Student: The target is a MoaD/ThiS family protein.

Target sequence: MIKTKVRFASYLQEITGAWEEAWQISDGSNIYELIDKLIACYGKKLEDAIYGEDGEQRPGLRILLNGRDIRFLDDEKLVLSNGDIVLILPVLAGG

Starting minibinder: MEFKSIEEVKKYLEEFEKYAGENVEIDEESFFALAKYILELGDSGNFEELRELEEFLKEAVKKDPKNREEFEILANVAEDYLKAQ

Computed backbone of the complex, before any changes:
Amino acid sequence: MIKTKVRFASYLQEITGAWEEAWQISDGSNIYELIDKLIACYGKKLEDAIYGEDGEQRPGLRILLNGRDIRFLDDEKLVLSNGDIVLILPVLAGG
Amino acid sequence: MEFKSIEEVKKYLEEFEKYAGENVEIDEESFFALAKYILELGDSGNFEELRELEEFLKEAVKKDPKNREEFEILANVAEDYLKAQ
């Protein structure tokens, strides 16, 4: 088992009840498997906050693994390590 | 909380430097405000300011061991954009 921390931006905290949570997950798990566990725990509200109707991550939502945007990481870099910190936060593109 | 300029960010980070060695930790609201500001700089193409901010964050890592992990993450956010140019 590896231990990770997940940090939630303010409005996501209304769903999770906390700004940071520790999560244990099997060795070799990637960040999408962690997100699946989060959705299983918090339900449709979290799923809708992350994914649009097309099943794709919403453009205005960022998921960062140790500060790296997961949309641009190679598959091998999506695999979680002990002590990883995941940020889930909204950002409006362009301004 | 929202940062609107690099000068506001520098002033904020200088407060941690001023109190180095005390039990002062970055709070959740400030952490996310910094992350958002960095992402906005990168998305808008403000790479000169982003580079300056990355350097400032790396110095904060060295000077503030209590917030090292947080400042390293923030520096990584900036580095991601800078590597792409």

All structures and binding outcomes here are computed predictions, not experimental measurements.

What do the binder mutations E28->S and A35->K in helix 2 do, together with E69->D and I73->R in helix 4?

Tutor: Predicted binding is much weaker. Originally, E28 rests against target W19, A35 grazes target L89, and E69 and I73 meet target I85. The variant has no reliable pose. Placing charges beside hydrophobic side chains may be costly, but no mutation is isolated.

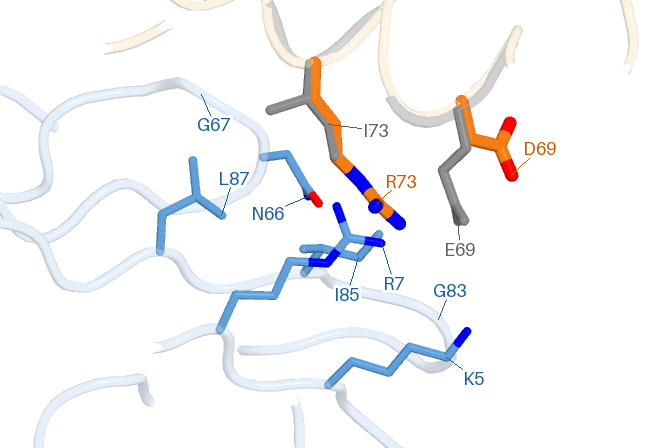
I73->R and E69->D overlaid on the earlier pose near target R7, N66 and I85, with old side chains gray, new ones orange and target residues blue. These views use one predicted model apiece and draw its polar contacts as dashes; the text counts only contacts that most of the models share.

Student: Returning to the start, what about N76->S and D80->K in helix 4?

Tutor: This is a far poorer predicted binder, with no dependable placement. N76 originally hydrogen-bonds to target R68 and the N66 backbone, while D80 forms a salt bridge with that arginine. Serine may fall short, and lysine may be repelled.

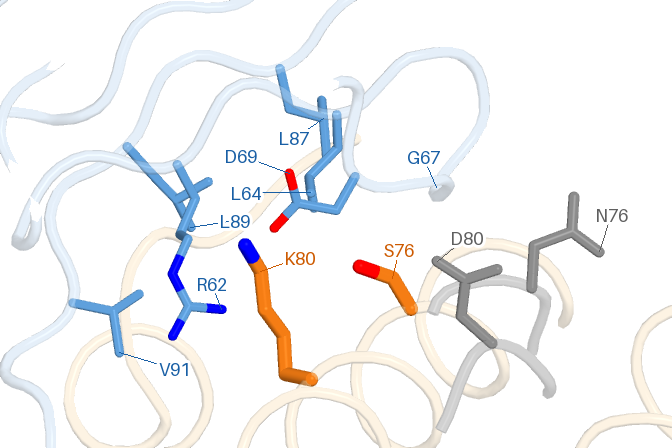
N76->S and D80->K overlaid on the earlier pose, with target G67 and D69.

Student: And V77->A with D80->G in the same helix?

Tutor: The predicted effect is positive, making this the working design. A77 keeps the contact with target G67. G80 gives up the salt bridge to target R68 and only brushes target F72. Elsewhere, binder F32 gains target L87, and binder L39 gains target R62 and L64. Smaller residues may let helix 2 settle closer.

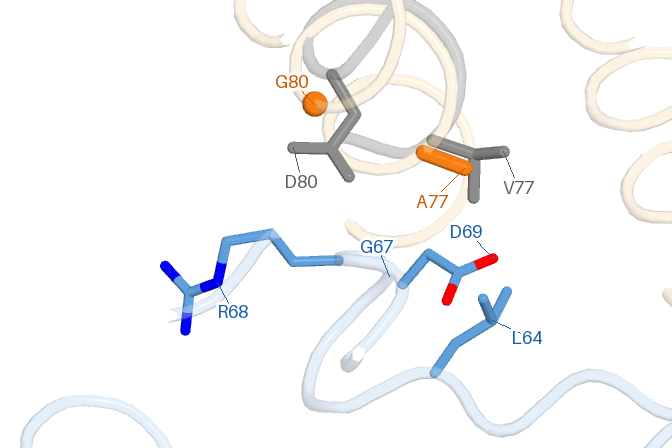
D80->G and V77->A near target G67, R68 and D69.

Student: What happens with D43->E in helix 2 and A84->P at the end of helix 4?

Tutor: Predicted binding becomes far weaker, and the pose is uncertain. In the working design, D43 pairs with target R62 and A84 touches target F72. The longer acid might misalign its charge, or proline might distort the helix end.

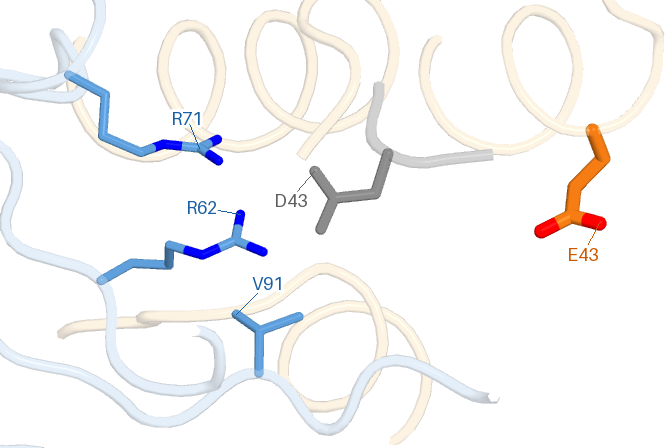
D43->E overlaid on the earlier pose near target R62 and R71.

Student: How about F32->A and E40->D in helix 2, plus Y81->I and A84->V in helix 4?

Tutor: The predicted effect is strongly negative, with no convincing complex. F32 normally nestles among target R7, F8, A9, W19, L87 and L89, a space alanine probably cannot fill. However, Y81 and A84 both meet target F72, and E40 skims target V91 and L92, so other losses may contribute.

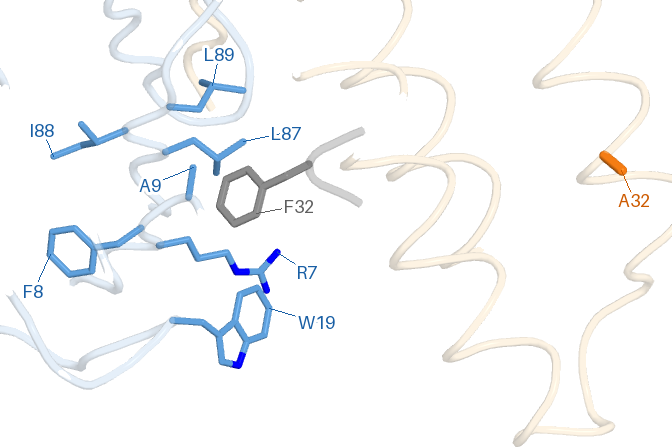
F32->A overlaid on the earlier pose among target F8, W19 and L89.

Student: Suppose E17->F in helix 1 accompanies F31->K, F32->Y and E40->Q in helix 2?

Tutor: That gives a much poorer predicted binder, which cannot be placed reliably. E17 has no lasting target contact and E40 very little, but both phenylalanines lean on target L87. A charge or hydroxyl may suit that hydrophobic surface badly.

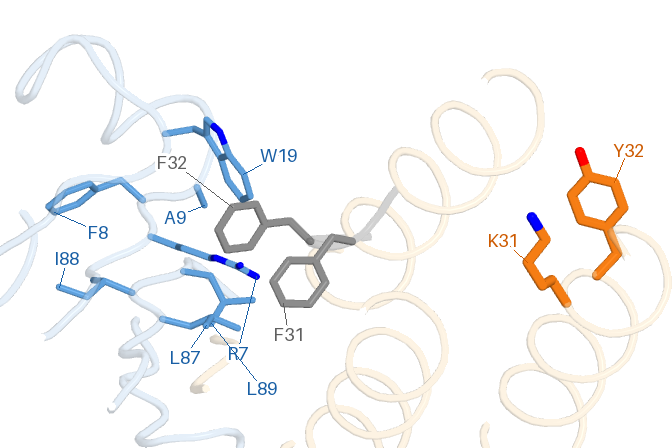
F32->Y and F31->K overlaid on the earlier pose near target W19, L87 and L89.

Student: What do F31->V and L39->K do in helix 2?

Tutor: They make predicted binding far weaker, leaving no trustworthy pose. L39 ordinarily lies against target R62, L64, L89 and V91, so lysine would bring positive charge beside an arginine and hydrophobic side chains. Valine may also lose F31's reach to target L87.

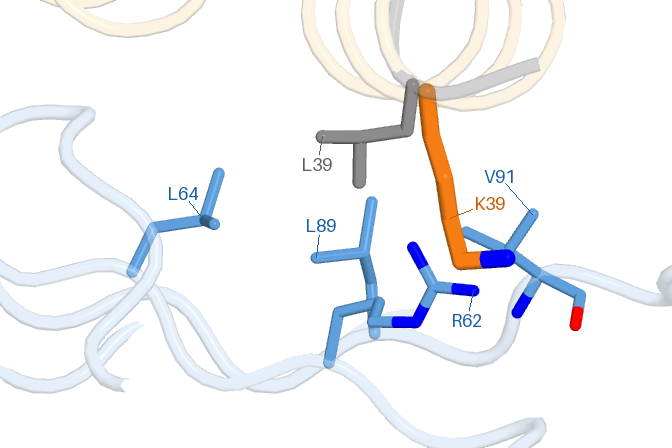
L39->K overlaid on the earlier pose among target R62, L64, L89 and V91.

Student: And E28->L with L39->N, also in helix 2?

Tutor: The predicted effect is large and negative. L28 keeps target W19 and adds target R7, but loses E28's hydrogen bond to target Q13. N39 only grazes target R62 and L89, suggesting that a small polar amide replaces leucine's packing poorly.

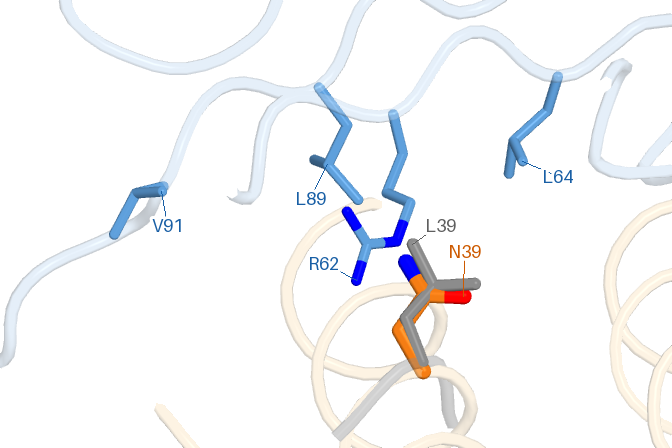
L39->N with target R62, L64, L89 and V91.

Student: What about F32->H in helix 2 and A77->F in helix 4?

Tutor: This variant is a far poorer predicted binder, with its position unresolved. Histidine is more polar than the phenylalanine covering target L87 and L89. A77 sits against target G67, where a bulky ring may not fit.

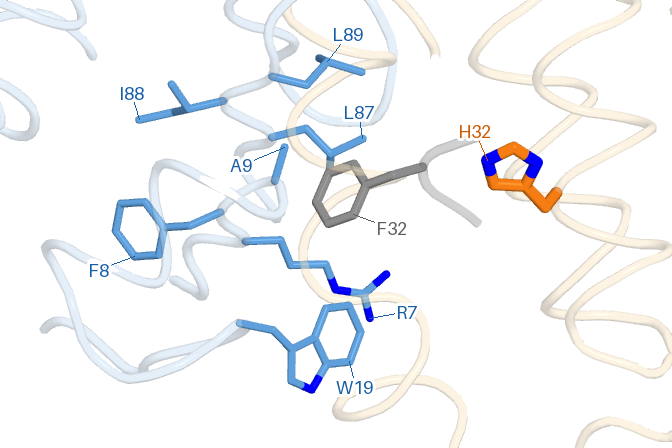
F32->H overlaid on the earlier pose near target F8, L87 and L89.

Student: How does E28->R in helix 2 fare with A84->G in helix 4?

Tutor: Predicted binding is much weaker, and no clear pose emerges. Arginine could disrupt E28's contacts with target Q13 and W19, while glycine removes the methyl group facing target F72 and may loosen the helix.

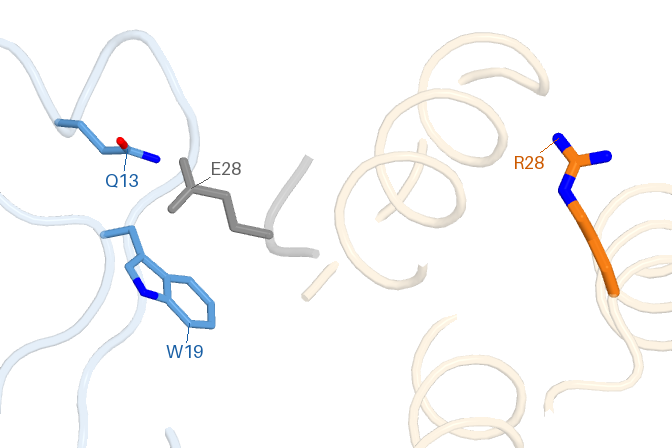
E28->R overlaid on the earlier pose beside target Q13 and W19.

Student: What if F32->W and E40->M in helix 2 join E69->D and E70->L in helix 4?

Tutor: The predicted effect is sharply negative, without a credible pose. E69 and E70 normally form salt bridges with target R7; leucine cannot, and aspartate may not reach. Tryptophan may overcrowd F32's site, whereas E40 has little contact to lose.

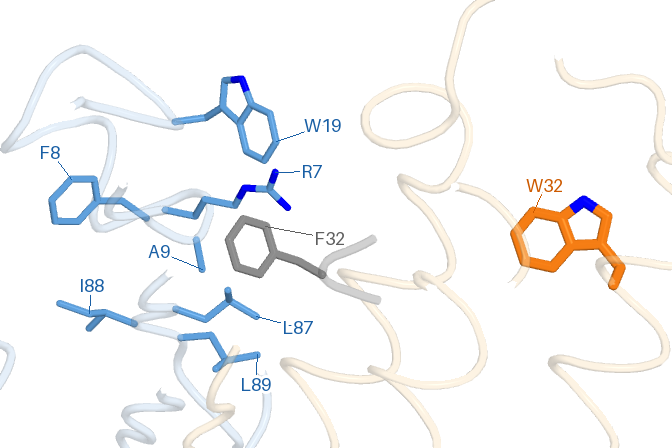
F32->W overlaid on the earlier pose among target R7, W19 and L89.

Student: And L39->Y in helix 2 with Y81->F in helix 4?

Tutor: It is a much poorer predicted binder. Y39 hydrogen-bonds to the backbone of target G67 and D69 but abandons target L89 and V91. F81 loses tyrosine's hydrogen bond to target R71 and its contact with target F72. The pose shifts, and binder I73 and N76 lose packing, which the new bonds apparently cannot offset.

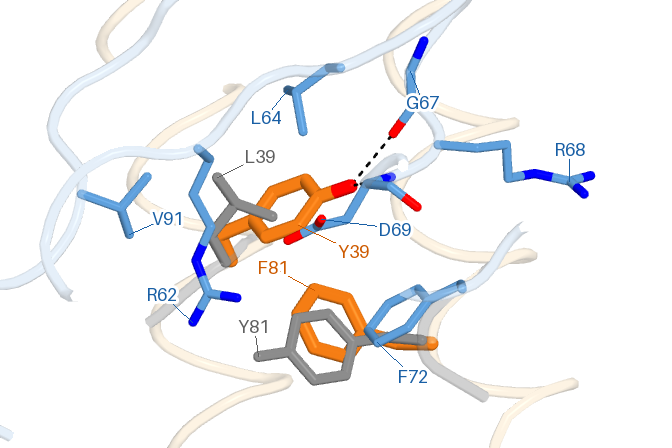
L39->Y and Y81->F with target G67, D69, F72 and V91.

Student: What comes of E40->R in helix 2 and K83->E in helix 4?

Tutor: Predicted binding is stronger, and both enter the working design. K83 has no persistent partner, whereas E83 forms a salt bridge with target R68, against which binder E79 now also rests. R40 merely skims target V91, so the new charge pair is the likelier explanation, though it is not isolated.

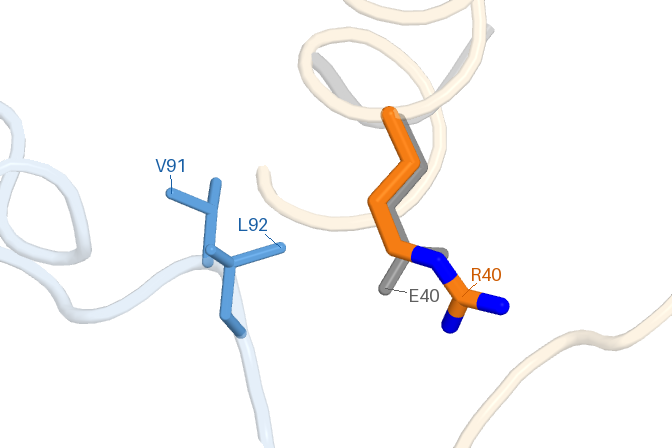
E40->R near target V91 and L92.

Student: How about D43->R in helix 2 and E70->N in helix 4?

Tutor: The predicted effect is negative, so neither is kept. D43 forms salt bridges with target R62 and R71. R43 reaches the backbone of target L92 with a hydrogen bond, but puts like charge near R62. N70 trades a salt bridge with target R7 for a hydrogen bond. Poorer charge matching plausibly explains the decline.

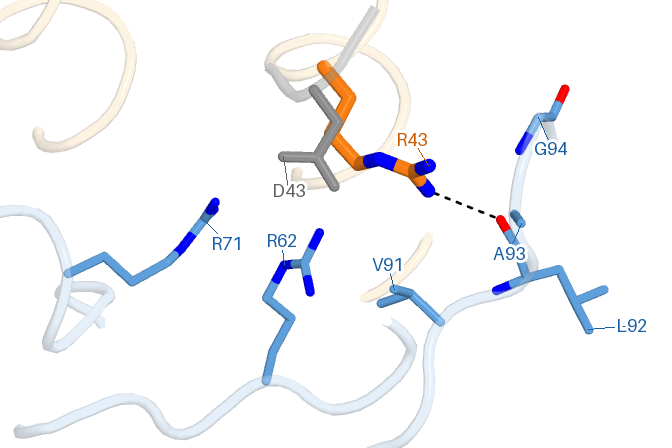
D43->R with target R62, R71 and L92.

Student: What about L39->F in helix 2 and E83->Y in helix 4?

Tutor: Predicted binding is far weaker. F39 retains target L64 and L89 but loses R62 and V91, and Y83 forfeits the salt bridge to target R68. Binder Y81 also leaves target F72. Both shape and charge may matter here.

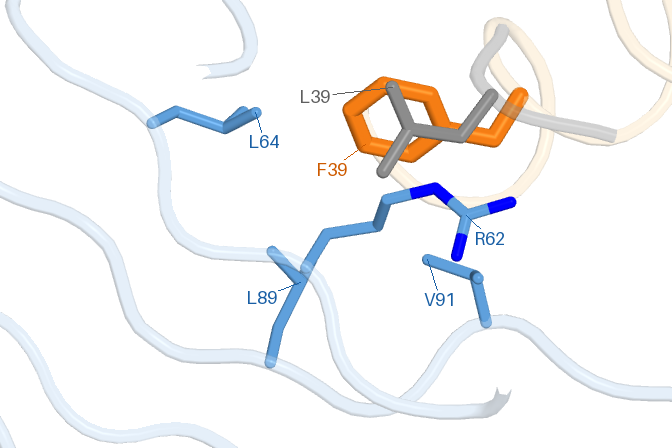
L39->F among target R62, L64, L89 and V91.

Student: And E2->S in the opening loop, V9->A in helix 1, and E29->R and K36->E in helix 2?

Tutor: This is a better predicted binder and becomes the working design. E36 keeps lysine's contact with target V91 and adds a hydrogen bond to the backbone of target L92, which may help, although binder E79 loses its packing against target R68. The other mutated positions have no steady target contact before or after, so contacts cannot explain any part they play.

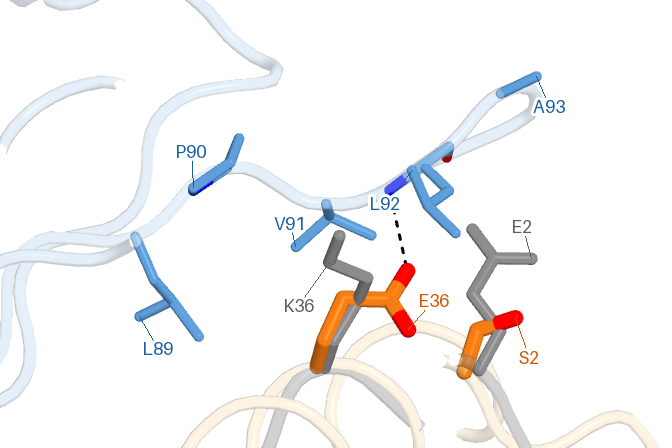
K36->E and E2->S, with target V91 and L92.

Student: Which design is best overall?

Tutor: That working design, a far better predicted binder than the start. It carries E2->S, V9->A, E29->R, K36->E, E40->R, V77->A, D80->G and K83->E.

Final sequence: MSFKSIEEAKKYLEEFEKYAGENVEIDERSFFALAEYILRLGDSGNFEELRELEEFLKEAVKKDPKNREEFEILANAAEGYLEAQ

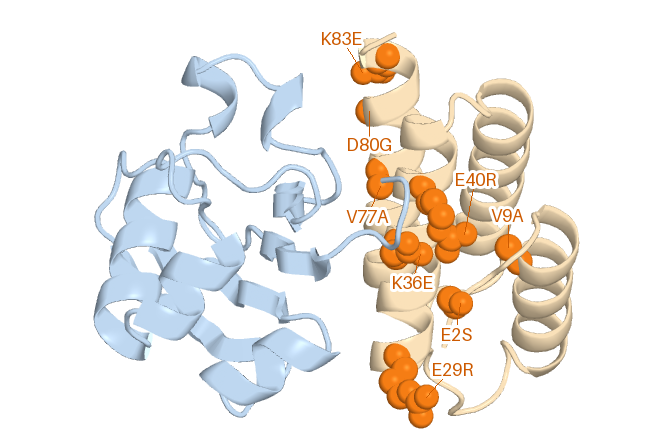
The final complex, with the target pale blue, the binder pale orange and side chains that differ from the start as orange spheres.

Student: What does this target want from a binder?

Tutor: The predictions favor a hydrophobic center: binder F31, F32, L39 and I73 covering the target's strands around L64, I85, L87 and L89. Around it, they favor acidic binder residues facing target arginines: D43 with R62, E69 and E70 with R7, and E79 and E83 with R68. Binder E36 reaches the target backbone, Y81 and A84 meet target F72, and small residues at binder positions 77 and 80 are favored as a pair.

Because the mutations come in groups, single-position lessons remain inferences. Still, every variant replacing F32 or L39 is a much poorer predicted binder. The predictions favor keeping that phenylalanine and leucine, and avoiding polarity or extra bulk in the center and positive charges beside the target's arginines.